Nanobody designs against a helix-turn-helix protein from Roseibium alexandrii

Target sequence: MASSPQHKRDADYTKRKRQEAGRYVRRLRIENDLTQVKLAEAVGIKYYTFITQIESGKGRVPPEGLRDWAIALKVDPVEFAWNMLSFYDPETYDVLKIDRLSKKERVNATGRKEE

Starting nanobody, numbered sequentially along the chain: QVQLVESGGGLVQPGGSLRLSCAASGSDVEFRNMGWYRQAPGKQRELVAHIIPAGPTDYADSVKGRFTISRDNAKNTVYLQMNSLKPEDTAVYYCNENRGGGFFREGLGGSRNSSWGQGTQVTVSS

The two are predicted to dock like this:
């Protein structure tokens, strides 16, 4: 299926979200006193310049090994995964958020609602 | 160390409004999962609203449409705008920074690996 005109406008949005994700990763790296070299080593990446690209928004955190990234950056892996979705895959985030809320509501109904 | 200082609570009539503020130090609110919890007398502390680094927010069903969480990254401050207040909103409101994934983990509460403010009292009564 060929892309639609909406994808061109989404490209600018995607670029901004990648830059936001890059700042998030950079801040976490700095908080943990990690150089880009040390972060690359911790997540099994040979060339630290890949970290540089992620942090500038020219690349993204790879979906492979997200748990290793979370551990290296000392973030709860579930929190990190949801944040990665919200930056990189916002439609997937929105779908899963709606389903999570639906499951949460179903549990509340069967387990008793709180006032 | 992370310090969270709430302000803006008080006594207000039903239908009124308040804005709570949470000034943070030792952490950047832009890059952390921030939230507001409340605890009414005799009840467990419950999540009211949260905001994550990418910007999405979420709310307890009981406050949706009435409360809005926001942040000012330059002031390192998180807000809770509370409109159309009801007596049922009476509680101590707590600011929370969560580093344990609690906003996304059902049943864990937001307290694991969390920093909490001292709380600010909101009382809604005639």
């Amino acid at each position: 299926m060929a892309s639609s005109p909406q994808h061109k406008r989404d490209a600018d949005y995607t670029k901004r979200k990648r830059q936001e994700a890059g700042r998030y990763v950079r801040r976490l790296r700095i908080e943990n006193d990690l150089t880009q070299v040390k972060l690359a080593e911790a997540v099994g990446i040979k060339y630290y310049t890949f970290i540089t690209q992620i942090e500038s928004g020219k690349g993204r955190v790879p979906p492979e090994g997200l748990r290793d990234w979370a551990i290296a950056l000392k973030v709860d892996p579930v929190e990190f995964a949801w944040n990665m979705l919200s930056f990189y895959d916002p439609e997937t985030y929105d779908v899963l958020k709606i389903d999570r809320l639906s499951k949460k509501e179903r549990v509340n109904a069967t387990g008793r609602k709180e006032e | 160390q992370v310090q969270l200082v709430e302000s803006g609570g008080g006594l207000v009539q039903p239908g009124g409004s308040l804005r709570l503020s949470c000034a943070a130090s030792g952490s950047d609110v832009e890059f952390r999962n921030m939230g507001w919890y409340r605890q009414a007398p005799g009840k467990q502390r419950e999540l009211v609203a949260h905001i994550i680094p990418a910007g999405p927010t979420d709310y307890a069903d009981s406050v949706k449409g009435r409360f809005t969480i926001s942040r000012d990254n330059a002031k390192n401050t998180v807000y809770l705008q509370m409109n159309s207040l009801k007596p049922e909103d009476t509680a101590v409101y707590y600011c929370n920074e969560n580093r344990g994934g609690g906003f996304f983990r059902e049943g864990l509460g937001g307290s694991r690996n969390s920093s909490w403010g001292q709380g600010t009292q909101v009382t809604v009564s005639s």

All structures and binding outcomes here are predictions, and none has been checked by experiment.

The first candidate combined R32->A in CDR1 with R99->Y in CDR3 and ranked far lower than the start. Binder R32 had formed a salt bridge with target E31, while R99 only grazed target D76 and E79. No reliable pose emerged, so the lost charge pair was only a plausible cause.

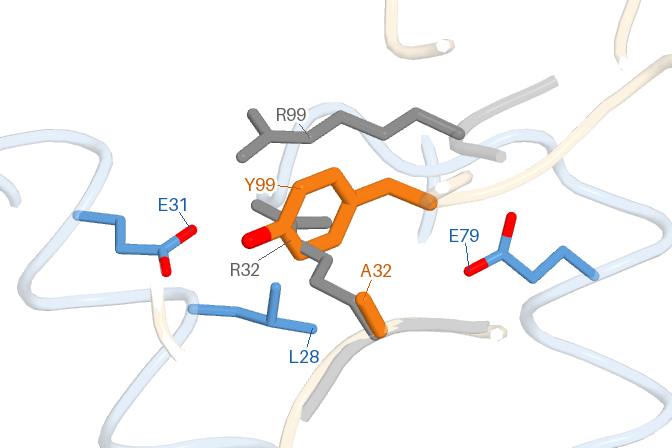
R32->A and R99->Y on the earlier pose near target L28, E31 and E79, with old side chains gray, new ones orange and target residues blue. Throughout, dashed lines are the polar contacts of just the one model drawn; the text goes by what most predictions agree on, which may be fewer bonds.

With E30->Y and F31->E in CDR1 and P53->F in CDR2, computed binding went down sharply, and the binder could not be placed with confidence. F31 had rested against target R23, Y24 and R27, P53 against target Y24 and N83, and E30 had hardly reached target R23. Added charge and bulk may have spoiled the packing around target Y24.

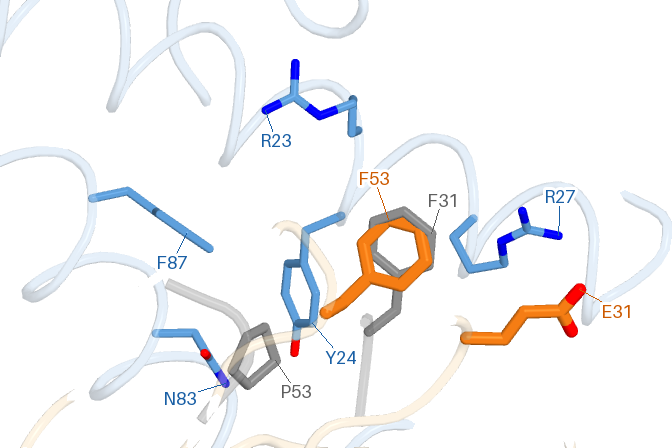
P53->F and F31->E beside target R23, Y24, R27, N83 and F87.

D58->H in CDR2 with F104->S in CDR3 scored far below the start and gave no dependable pose. D58 had lain against target L101, and F104 against target E79 and W82. Serine probably could not replace a phenyl ring beside the tryptophan.

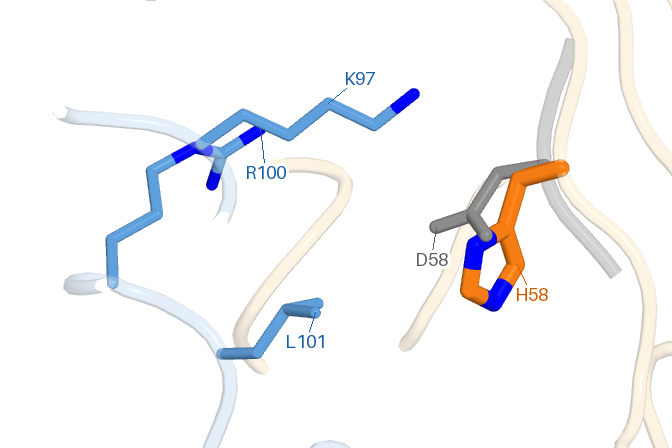
D58->H near target K97, R100 and L101.

Pairing N33->D in CDR1 with G101->Y in CDR3 gave a candidate predicted to bind far more weakly. N33 had packed against target E79, and G101 had skimmed target D76 and E79. The new geometry was uncertain, but these acids could have repelled aspartate, and tyrosine could have crowded the loop.

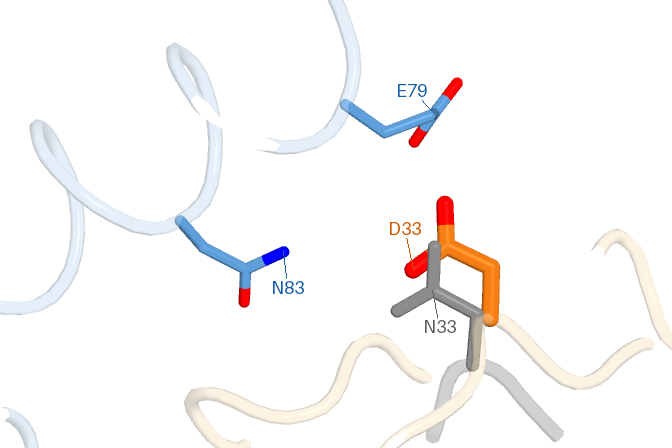
N33->D beside target E79 and N83.

The CDR3 changes R99->E, G100->Q and G101->A ranked far lower, without a trustworthy pose. All three positions had sat at the fringe of target D76 and E79. Negative charge there may have been unfavorable, as may the loss of two flexible glycines.

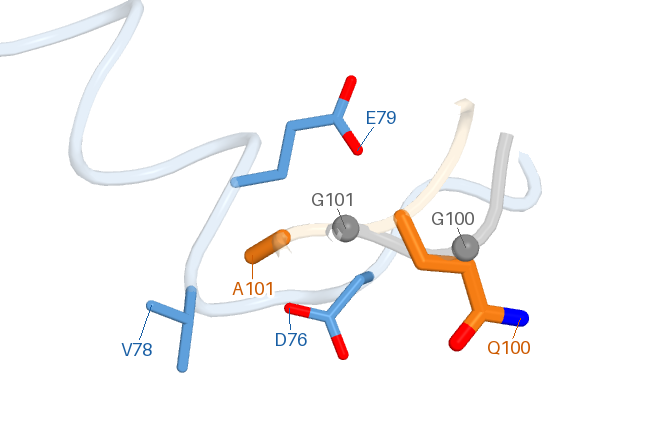
G100->Q and G101->A near target D76, V78 and E79.

R32->P with P56->I in CDR2 scored far below the start. Proline could not keep the salt bridge to target E31, and isoleucine replaced a ring that had leaned on target Y93. The modelled complex was too uncertain to show new contacts.

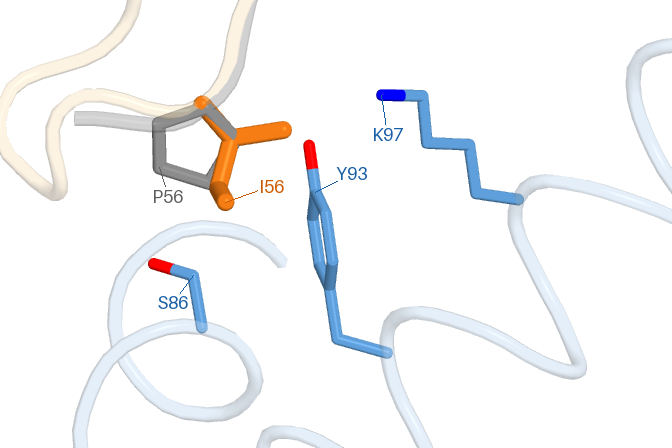
P56->I on the earlier pose, with target S86, Y93 and K97.

R32->K with P56->D scored above the start and became the running best. In a shifted pose, K32 preserved the salt bridge to target E31. D56 still packed against target Y93, and added a hydrogen bond to it and a salt bridge to target K97. Those polar contacts offered a likely explanation, although neither change was tested alone.

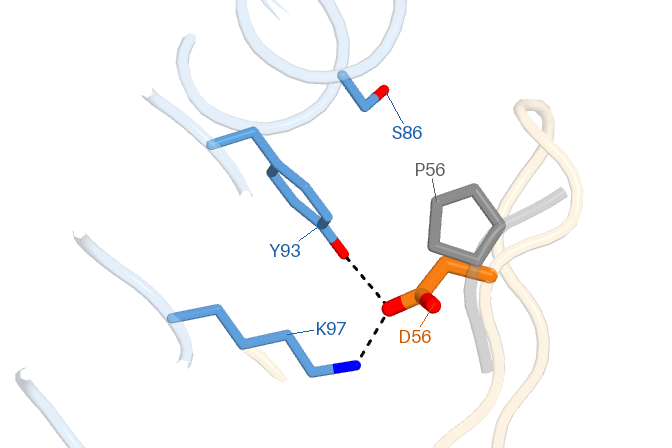
P56->D beside target S86, Y93 and K97.

On that design, K32->R, G100->H and F104->M sent computed binding far down and left the pose unresolved. Arginine had already paired with target E31 in the start, so the CDR3 changes were the likelier cause. They added bulk near target D76 and E79 and removed the aromatic ring from target E79 and W82.

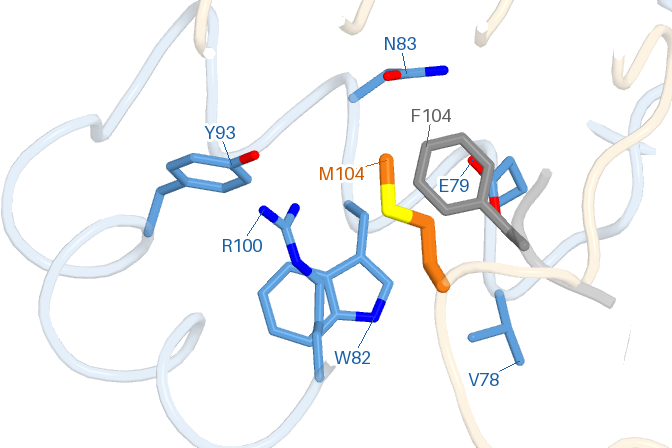
F104->M among target E79, W82, Y93 and R100.

The candidate carrying F31->L and K32->R was predicted to bind more tightly, and both changes were kept. Where F31 had touched target R23, Y24 and R27, L31 settled against Y24, R27 and L28, suggesting that a smaller, branched hydrophobe suited this helix face. The pose moved, R32 maintained the bridge to target E31, and binder E30 gained one to target R27.

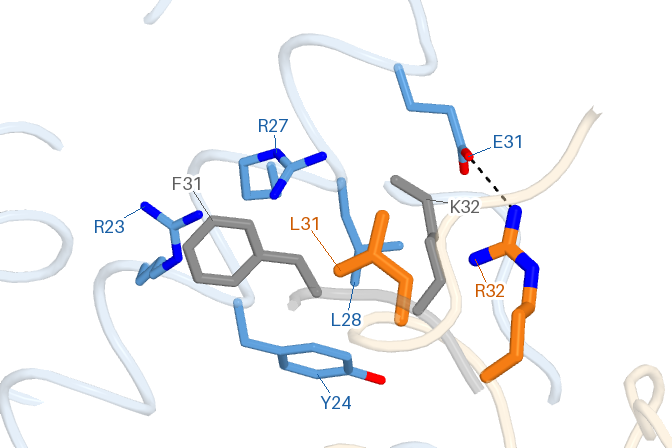
F31->L and K32->R with target R23, Y24, R27, L28 and E31.

Next came G102->D, R105->G and G107->S in CDR3, and computed binding went up, making this the running best. None of the new residues held a steady target contact, and R105's salt bridge to target D76 and packing against target V78 disappeared. The benefit was probably indirect. As the pose shifted, the backbone of binder G100 hydrogen-bonded to target E79, binder F103 met target E79 and W82, and binder D56 no longer sat near the like charge of target D94.

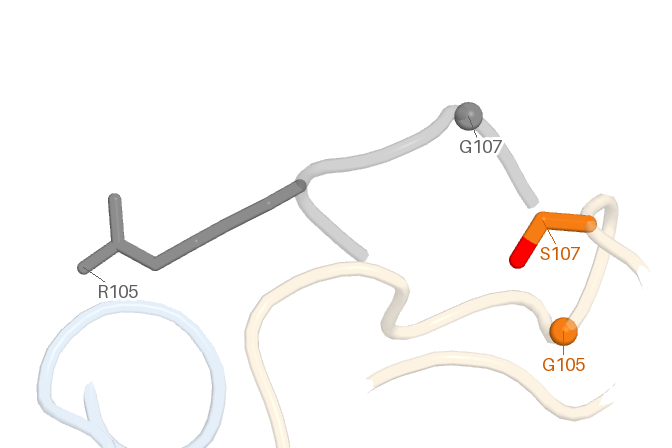
R105->G and G107->S, with the old binder laid onto the new pose and no target residue close enough to draw.

N98->R with F104->Y, both in CDR3, ranked lower than the running best. F104 had nestled among target W82, Y93, K97 and R100, whereas Y104 lay against target L101 and made a backbone hydrogen bond to target K104. The original site may not have accommodated the hydroxyl. R98 found no lasting partner. Binder D102 gained contacts with target W82 and R100, but binder F103 lost target E79 and N83, and binder E106 lost its bridge to target R100.

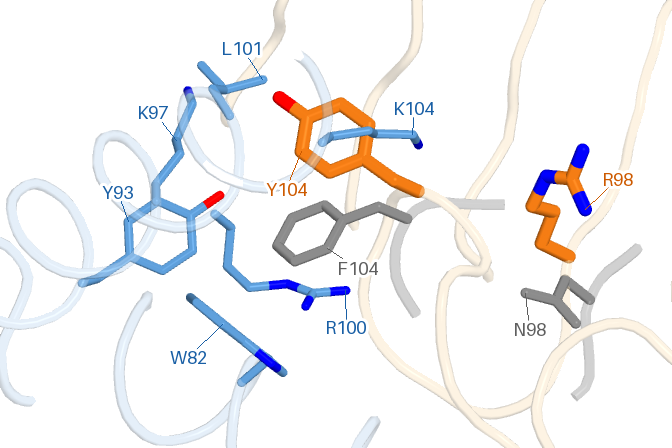
F104->Y and N98->R with target W82, Y93, K97, R100, L101 and K104.

After D56->M and F103->Y, computed binding dropped steeply, and no credible pose remained. Methionine could not reproduce the carboxylate's bonds to target Y93 and K97. Tyrosine added a hydroxyl where F103 had fitted against target E79, W82 and N83. Either change could have been responsible.

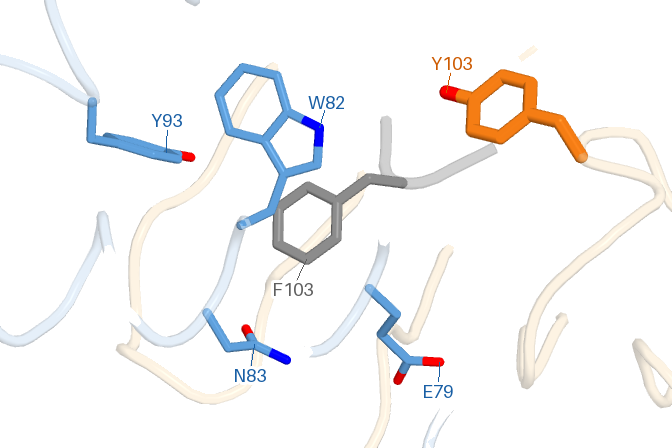
F103->Y on the earlier pose, near target E79, W82, N83 and Y93.

P53->A with F104->D scored far below the running best. In an altered pose, A53 stayed against target Y24 and made a backbone hydrogen bond to target N83. D104 retained only target R100, and binder F103 left target E79 and W82. New contacts from binder N33, I52 and A54 apparently did not make up for the lost aromatic packing.

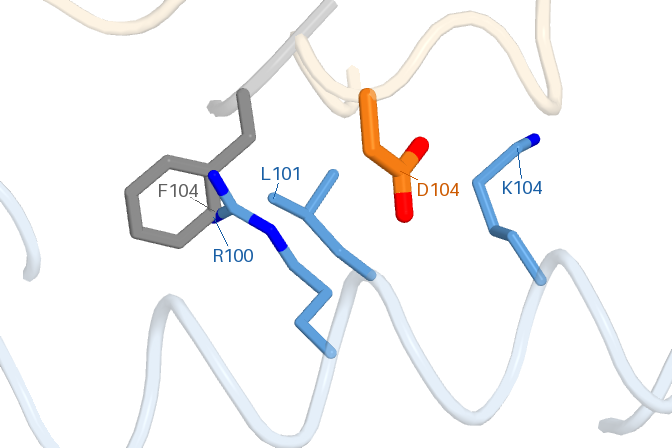
F104->D near target R100, L101 and K104, with the old binder laid onto the new pose.

Together, D58->E, N98->L and G101->L were predicted to bind much more weakly. E58 turned a packing contact with target K97 into a salt bridge, and L98 remained marginal to target E79. However, the backbone hydrogen bonds from G101 to target D76 and from G100 to target E79 vanished, as did F103's contacts with target E79 and N83. The loop may have needed glycine at 101 to approach closely.

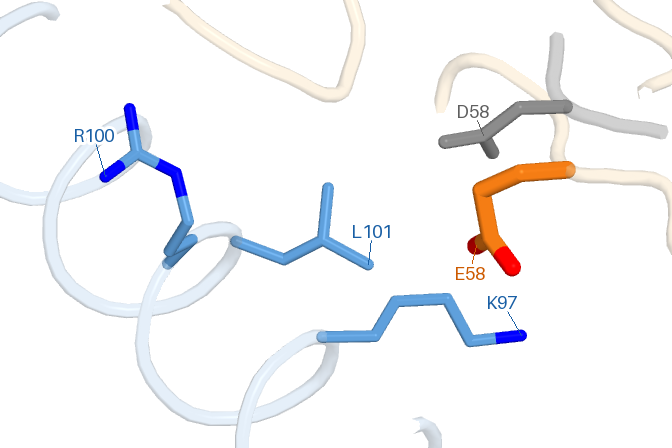
D58->E beside target K97, R100 and L101.

The CDR2 pair I52->S and P53->V ranked far lower. V53 kept target Y24 and N83 and added F87, but S52 scarcely reached target Y93, against which I52 had packed. Binder N33 gained a hydrogen bond to target N83, while D56 lost its polar bonds to target Y93 and K97, and F103 lost target E79. Isoleucine and proline may have helped hold D56 in position.

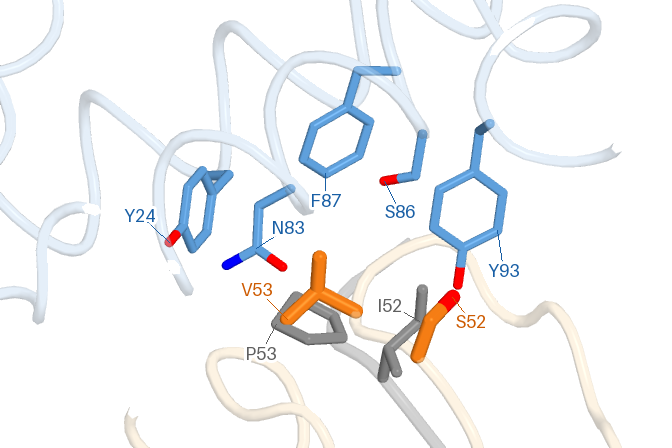
P53->V and I52->S with target Y24, N83, S86, F87 and Y93.

L31->F with A54->F in CDR2 scored far below the running best and could not be reliably positioned. The first change undid the leucine fit against target Y24, R27 and L28. The second put a large ring where a methyl group had met target S86 and F87. Since earlier designs had accommodated F31, crowding at 54 seemed the likelier problem.

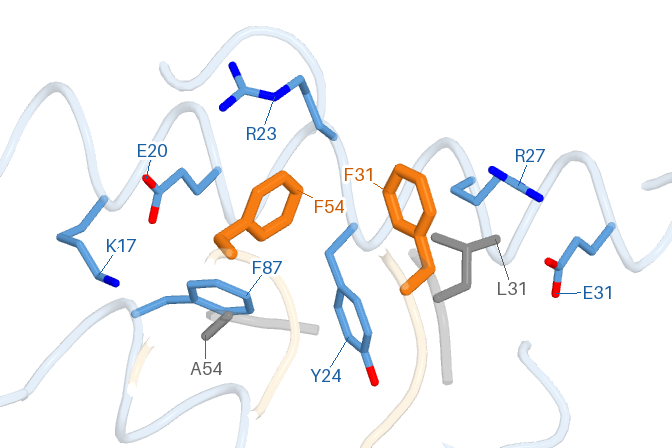
A54->F and L31->F near target K17, R23, Y24, R27 and F87.

The best design overall carried F31->L, P56->D, G102->D, R105->G and G107->S, with R32 restored. It ranked far higher than the start, and its interface was confidently predicted.

Final sequence: QVQLVESGGGLVQPGGSLRLSCAASGSDVELRNMGWYRQAPGKQRELVAHIIPAGDTDYADSVKGRFTISRDNAKNTVYLQMNSLKPEDTAVYYCNENRGGDFFGESLGGSRNSSWGQGTQVTVSS

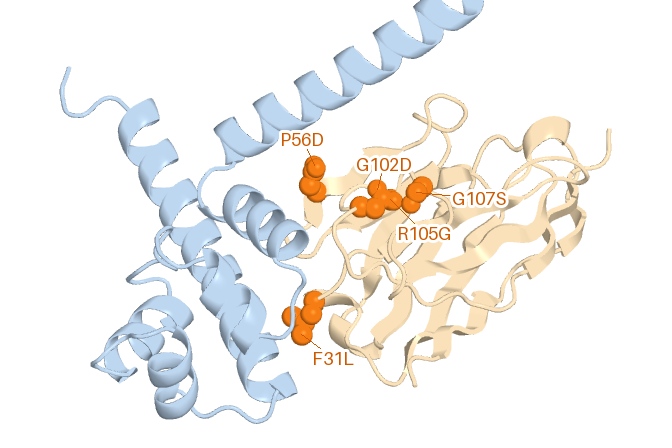
The final complex, with the target pale blue, the binder pale orange and side chains that differ from the start as orange spheres.

In CDR1, the predictions favored leucine at 31 against target Y24, R27 and L28, a positive residue at 32 for target E31, and acids at 28 and 30 facing target R27. In CDR2, they favored I52 against target Y93, compact P53 and A54 along target N83, S86 and F87, and aspartate at 56 for target Y93 and K97. In CDR3, they favored glycines at 100 and 101, with backbone bonds to target E79 and D76, and phenylalanines at 103 and 104 around target W82.

The changes to avoid were removing the charge at 32 or 56, replacing P53 or either CDR3 phenylalanine, enlarging 54, 100 or 101, and placing acids at 33 or 99 beside target E79. Every candidate combined changes, so each of these preferences remained an inference.